# Recognition of a Megamimivirinae ankyrin repeat protein by a helical minibinder

The target is an ankyrin repeat protein from Megamimivirinae, and the sequence shown may be a single domain of it.

Target sequence: MMKMIIDNGFKVPYDTCMKIACKNGSLDVVKFLVEGKYYTYKLCEHCAVTLAFEHNHVDILKYLIDNNYIKYNVRFLLKSIELVMNRKYYDSLIYISTLSNFNKSKIIMVAKKNQIDVRDIFANIKLKYIYF

The site lies near its N-terminus, where helices and loops present a largely hydrophobic surface with a few polar groups. The binder is a 64-residue miniprotein.

Starting design: GPPPSPALVRRVVRVERAVRRRYRDPSARAIARMFALLVLETDDPEYRAEFEAFADEVLAEDDD

This is the structural model for those sequences.
């Protein structure tokens, strides 16, 4: 019945739904859209995923990145670090620190650029900062 | 946009509760949440009409 309502030409704005779900932290909607192939995440990863970063929804970030539903690169990683560091979203920063292209120098570089005390950052994400 | 009316919020809560109570399919809950997000986060008459059609169908079987 529910699927039949959607399949009967009901015009669902899936892109809008994905953005709002990422903004509001509705992981179940994100999963439905992606797993049902109602939303195909391609080159526009900064639209919806950036909203999840901006609102500290680590569960959505982890789901999308760990399951390879989005592509990310070093440039996107650095932008994400800067965003969550300036907003003090330490849960998101802890998750970012588990990614394969992460290293401590990226945190140090972004912290210096933004005049943030790097020791405070490492204390909040429970990584030992080794000076140098 | 303007905040949703209390009446709309109550109707959304009732619809989501009815879906959660009657349908075991996780897709049904996601669809209900999707319509809730659309109608509460936008001020679009078309999305409101789509939500009301969805609500009418869901609540017709749970007309208590």
């Amino acid at each position: 019945m529910m699927k039949m309502i959607i399949d009967n030409g009901f015009k669902v704005p899936y892109d809008t739904c994905m953005k709002i779900a990422c903004k509001n932290g509705s992981l179940d909607v994100v999963k439905f859209l992606v797993e049902g192939k109602y939303y195909t995440y391609k080159l526009c990863e900064h639209c919806a995923v950036t909203l999840a970063f901006e609102h500290n929804h680590v569960d959505i970030l982890k789901y999308l990145i760990d399951n390879n539903y989005i592509k990310y690169n070093v440039r996107f990683l650095l932008k994400s670090i800067e965003l969550v560091m300036n907003r003090k979203y330490y849960d998101s920063l802890i998750y970012i620190s588990t990614l394969s292209n992460f290293n401590k120098s990226k945190i140090i570089m972004v912290a210096k650029k933004n005049q943030i005390d790097v020791r405070d950052i490492f204390a909040n994400i429970k990584l030992k900062y080794i000076y140098f | 946009g303007p905040p949703p009316s209390p009446a709309l919020v109550r109707r959304v809560v009732r619809v989501e509760r009815a879906v959660r109570r009657r349908y075991r399919d996780p897709s049904a809950r996601a669809i209900a949440r999707m319509f809730a997000l659309l109608v509460l986060e936008t001020d679009d008459p078309e999305y409101r009409a789509e939500f009301e059609a969805f609500a009418d169908e869901v609540l017709a079987e749970d007309d208590d």

Initially, the binder's second helix lays I31, M34, L37 and L38 across target residues including M2, V12, C17, I20 and F32. Its third helix meets the target's M1, M2, I5, F10 and P13.

All structures and binding effects here are computed, not measured. Each variant is compared with its parent, the best design up to that point.

## 1. V19E

The edit V19E, in the binder's first helix, is predicted to diminish binding. Valine rests against target M2, whereas the glutamate variant cannot be placed reliably on the target. A carboxylate is probably a poor partner for methionine's nonpolar side chain. The starting design remains the parent.

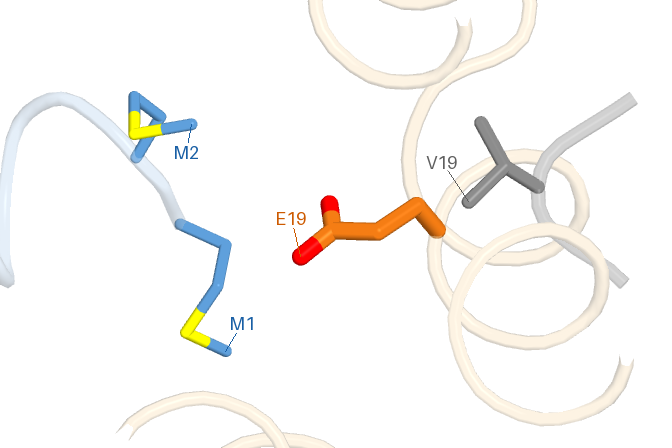
V19E beside target M1 and M2, with the old side chain in gray, the new one in orange and target residues in blue. Each close-up shows one of several predicted models, with close polar atoms joined by dashes; the text goes by what most predictions agree on, which may be fewer bonds.

## 2. A53R

In the third helix, A53R is predicted to stabilize the complex. Neither alanine nor arginine makes a steady contact with the target here, so the contacts do not explain the gain. Arginine might support its own helix by pairing with the binder's E50 or E57, each about a turn away. The edit is carried forward.

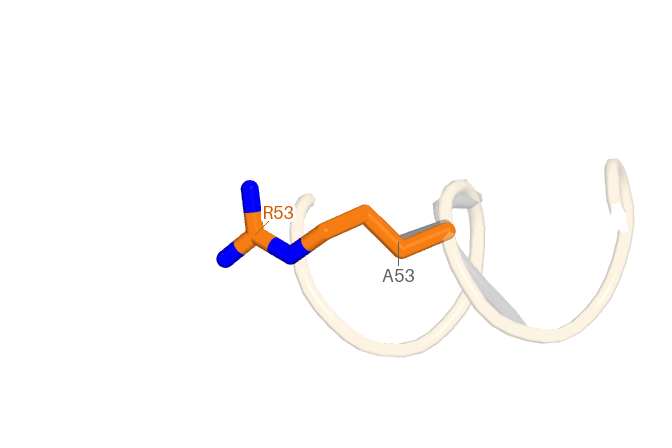
A53R, with no target residue near enough to be drawn.

## 3. F35M

Predicted binding gets a boost from F35M in the second helix. Phenylalanine touches target F10; methionine keeps that contact and also reaches I5, perhaps because a flexible chain fits between them better than a rigid ring. Elsewhere, binder V19, A28 and I31 pick up target M1, while some contacts with M2 and I6 lapse. The parent now carries A53R and F35M.

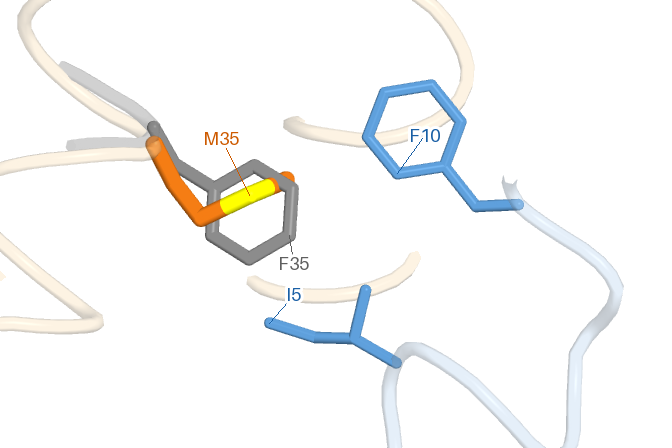
F35M with target I5 and F10.

## 4. L37V

L37V is predicted to destabilize the complex greatly. From the second helix, leucine extends to target I20, A21 and N24. Valine only grazes V29, and the binder sits in a different pose. The shorter, β-branched side chain probably cannot fill the same space, and it is also less suited to a helix. Leucine is retained.

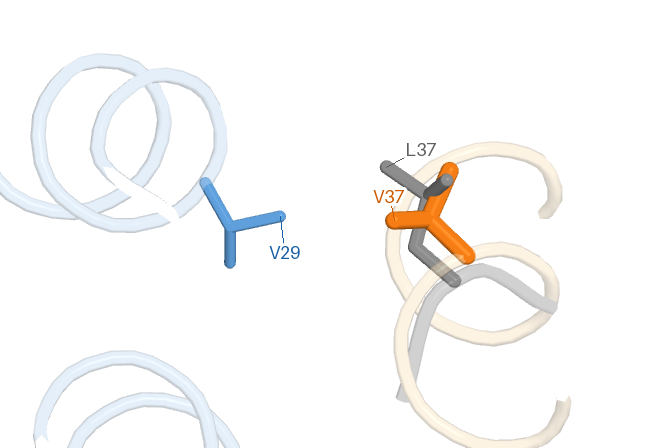
L37V near target V29, with the old binder overlaid on the new pose.

## 5. E50M

The third-helix edit E50M leaves predicted binding essentially unchanged. Glutamate leans on target F10, while methionine runs along F10, K11, V12 and P13. The pose shifts, with contacts elsewhere moving from target M1 to M2. That rearrangement may offset the broader local contact, a reminder that touching more residues need not help. The parent keeps E50.

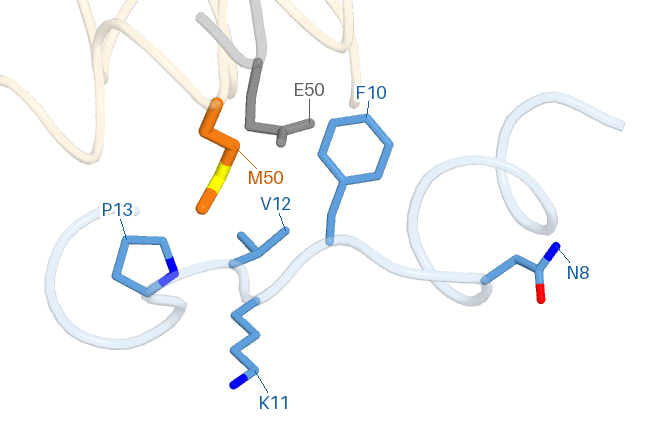
E50M with target N8, F10, K11, V12 and P13.

## 6. I31Q and E50Q

Together, I31Q and E50Q are predicted to diminish binding. Binder I31 contacts target M1, M2 and F32; Q31 contacts I5 and F32 and hydrogen-bonds to the I5 backbone. Binder Q50 stays against target F10 and bonds to the K11 backbone. Other contacts with target M1 are lost. The new hydrogen bonds may not repay the cost of removing polar groups from water, though neither edit can be blamed alone. Both are dropped.

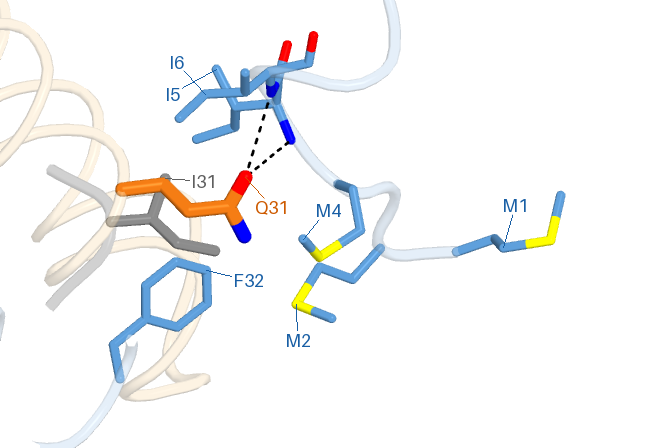
I31Q among target M1, M2, M4, I5, I6 and F32.

## 7. E41Q

A less stable complex is predicted for E41Q, late in the second helix. Glutamate lies against target I20. In the variant the binder docks differently, and Q41 makes a backbone hydrogen bond with target N24 and a further hydrogen bond to S26. The two side chains are nearly the same size, which suggests that the negative charge helps position the binder. E41 stays.

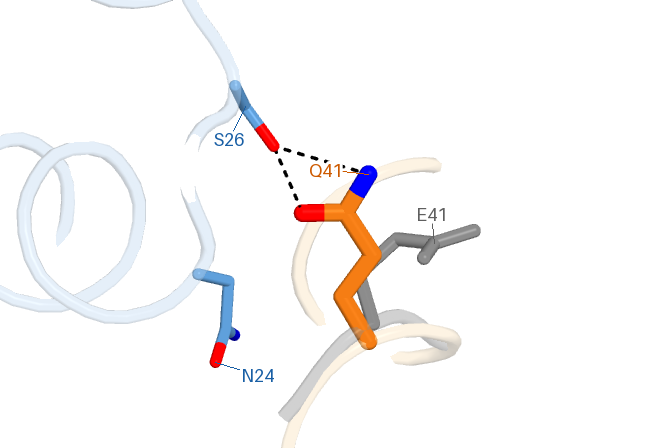
E41Q with target N24 and S26, the old binder superimposed on the new pose.

## 8. R33A

R33A, in the second helix, is predicted to diminish binding sharply. Arginine lies against target V29, and with alanine no dependable binding geometry emerges. Arginine's long aliphatic stem can act as a hydrophobic surface, and its charge may also complement nearby target D28. Alanine offers neither the reach nor the charge, and the parent stands.

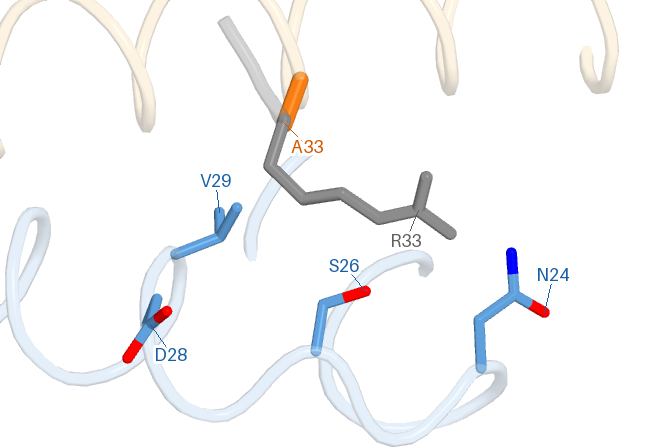
R33A with target N24, S26, D28 and V29.

## 9. I31V and R33S

Combining I31V with R33S is expected to destabilize the complex severely. In the parent, I31 meets target M1, M2 and F32, and R33 meets V29. With both shortened, the binder's placement becomes uncertain. Losing arginine could suffice, given R33A, but the share due to valine is unknown. Neither edit is kept.

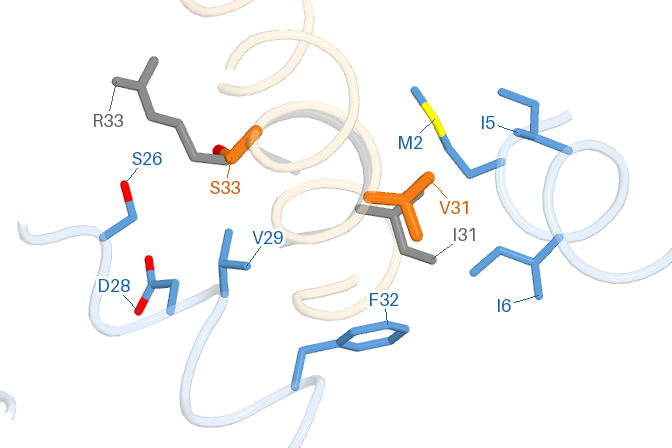
I31V and R33S with target residues including M2, I6, V29 and F32.

## 10. A28N and L38E

The second-helix pair A28N and L38E is predicted to diminish binding greatly. Binder A28 touches target M1, and L38 nestles among F10, P13 and C17; the variant has no well-defined bound arrangement. Placing a charge in that nonpolar patch is a plausible cause, although asparagine may contribute. The parent is unchanged.

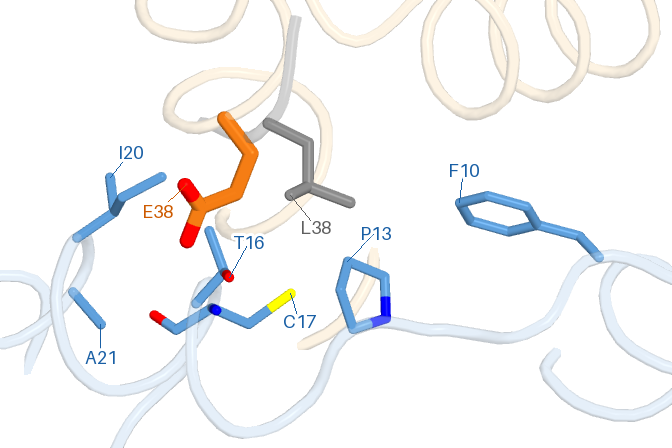
L38E near target F10, P13, C17 and I20, with the variant overlaid on the parent's pose.

## 11. S27P and E57P

Strong destabilization is predicted when S27P and E57P are made together. Binder S27 contacts target F32 and E57 contacts M4, but the variant's contacts cannot be assigned with confidence. Proline lacks the backbone hydrogen that helical bonding uses, so the second helix, the third or both may be distorted. Both edits are discarded.

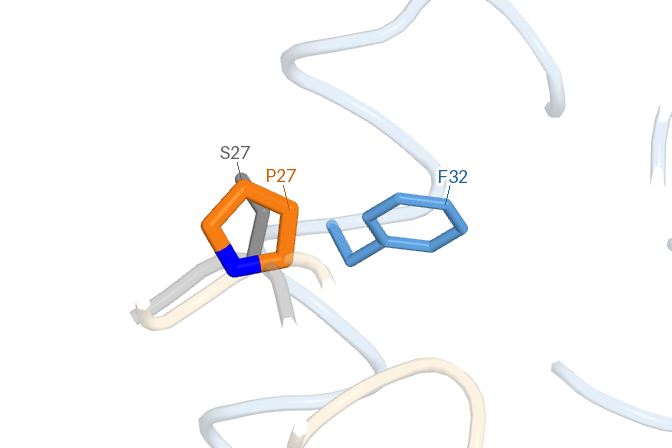
S27P beside target F32.

## 12. E50K

E50K is predicted to diminish binding by a wide margin. Lysine preserves the contact with target F10 and even adds a hydrogen bond to the G9 backbone, so the contacts leave the loss unexplained. Since neutral methionine is tolerated here, the trouble may be the added positive charge, near target K11 and the binder's own R53. Glutamate remains.

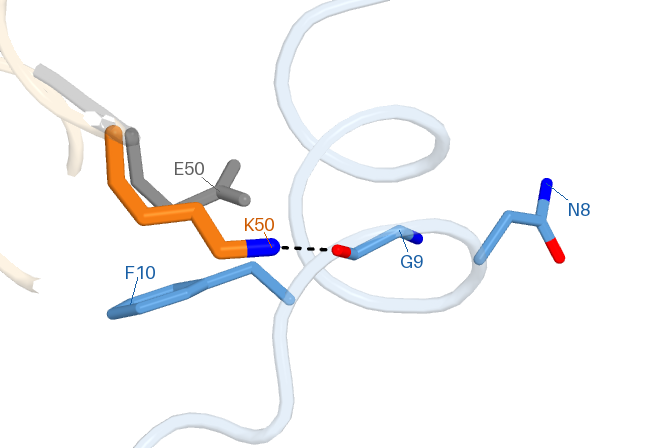
E50K with target N8, G9 and F10.

## 13. R53E and E57K

The paired charge reversals R53E and E57K are predicted to destabilize the complex markedly. In the current parent, R53 reaches target N8 and E57 touches M4. Neither replacement holds a steady contact, and contacts elsewhere move from target M1 toward M2 and I6. This stretch of the third helix seems to lose its hold, through either edit or both. The pair is not adopted.

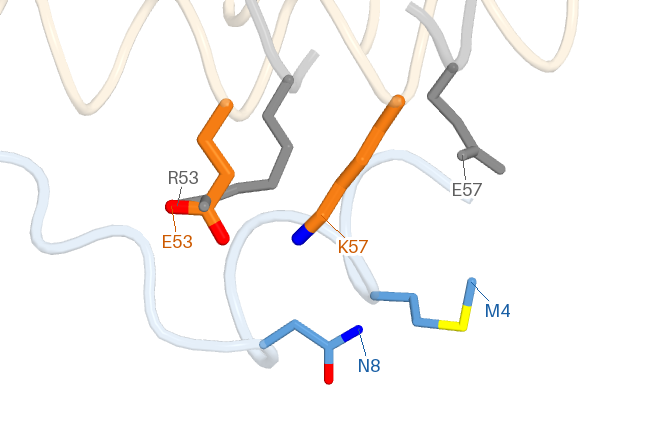
R53E and E57K with target M4 and N8.

## 14. R53Y

On its own, R53Y greatly diminishes predicted binding. Arginine rests on target N8, whereas the tyrosine variant yields no trustworthy pose. A rigid aromatic ring apparently cannot stand in for a long, flexible, positively charged side chain at this polar edge. Arginine, which also outperforms alanine, is retained.

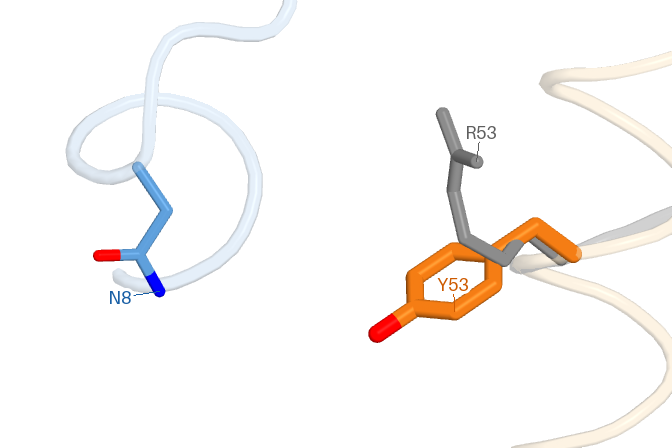
R53Y beside target N8.

## 15. I31Y and E57A

I31Y and E57A are jointly predicted to boost binding. Binder Y31 keeps isoleucine's contact with target F32 and exchanges M1 and M2 for I6. Binder A57 meets target I5, where glutamate meets M4. Meanwhile, the binder's Y23 and A28 move from target M1 to M2, and M34 gains F32. The ring may suit the aromatic F32, and alanine may let the third helix settle closer, but their effects cannot be separated. Both enter the parent.

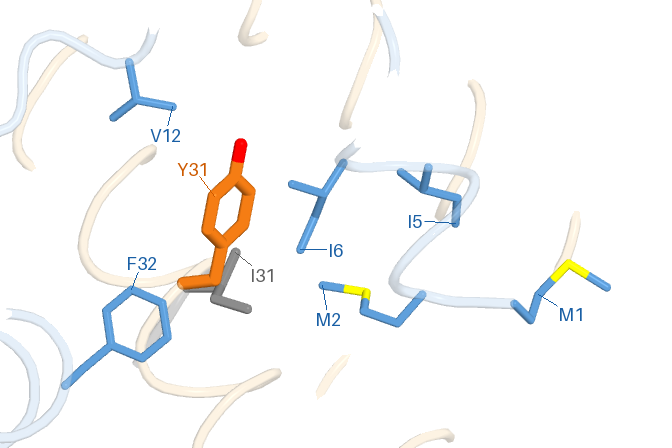
I31Y among target M1, M2, I5, I6, V12 and F32.

## 16. L38I

Swapping isomers through L38I is predicted to destabilize the complex. Both side chains touch target P13 and C17, while binder L37 gains target A21 and E41 gains a hydrogen bond to N24. The contacts therefore do not account for the decline. Isoleucine's β-branch may fit the helix or the patch less comfortably. The parent keeps leucine.

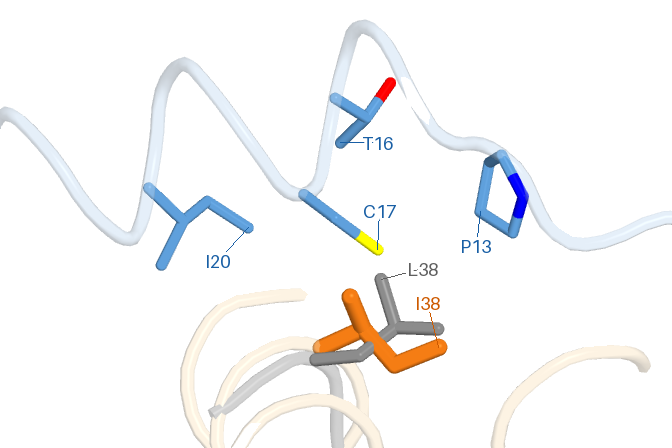
L38I with target P13, T16, C17 and I20.

## 17. E41R

With E41R, binding is predicted to diminish. Arginine maintains the contact with target I20 and adds a hydrogen bond to N24. Like glutamine, however, it removes a negative charge, which may be useful near target K23 even though no salt bridge is identified. The edit is not kept.

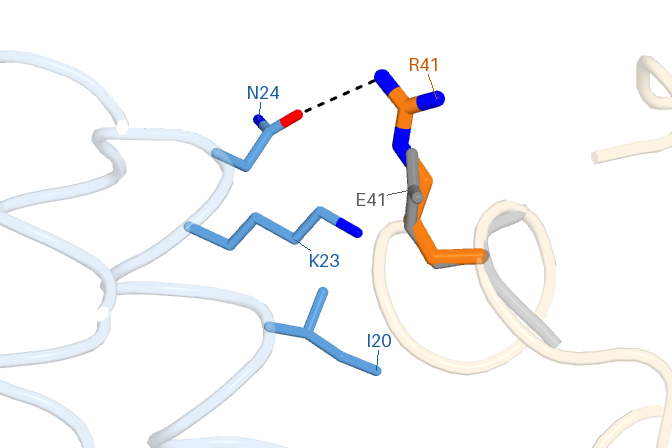
E41R with target I20, K23 and N24.

## What the target asks of a binder

The best design overall is variant 15, which carries I31Y, F35M, A53R and E57A. Its interface is modelled with confidence, and it is predicted to bind far better than the starting design.

Final design: GPPPSPALVRRVVRVERAVRRRYRDPSARAYARMMALLVLETDDPEYRAEFERFADAVLAEDDD

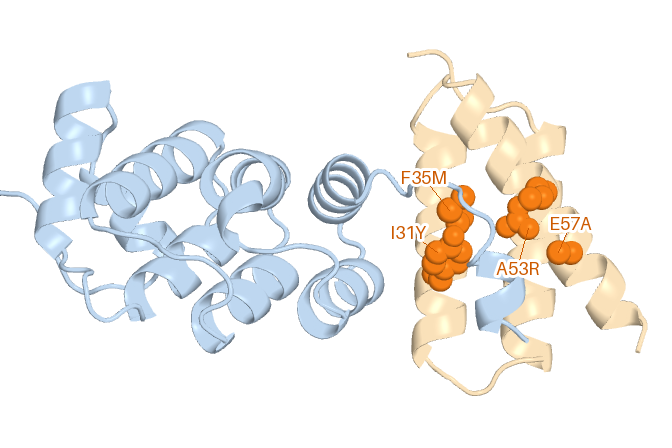
The final complex, with the target in pale blue, the binder in pale orange and side chains that differ from the start as orange spheres.

The predictions favor a second helix with a broad hydrophobic face. Binder M34, never edited, lies at its center against target V12, Y14, C17, V29 and F32. Leucine is preferred at 37, facing target I20 and N24, and at 38, facing P13 and C17. Tyrosine at 31 meets target I6 and F32 and is favored in combination with alanine at 57, which faces I5. Methionine does better than phenylalanine at 35, although it has no steady target contact in the final complex.

Around this core, the predictions favor particular charged side chains: arginine at 33 over target V29, glutamate at 41 beside I20, and arginine at 53, which in the final complex touches N8 and hydrogen-bonds to the I5 backbone. Binder position 50, against target F10, accepts glutamate or methionine but not lysine.

The predictions disfavor β-branched replacements for the two leucines, shortening R33, replacing R53, neutralizing or reversing E41, and placing glutamate at 19. Variants with added helix prolines or polar groups on the hydrophobic face also fare poorly, though that evidence comes from paired edits. Extra hydrogen bonds alone are a poor guide at this site, where predicted binding appears to depend more on nonpolar fit and well-placed charge.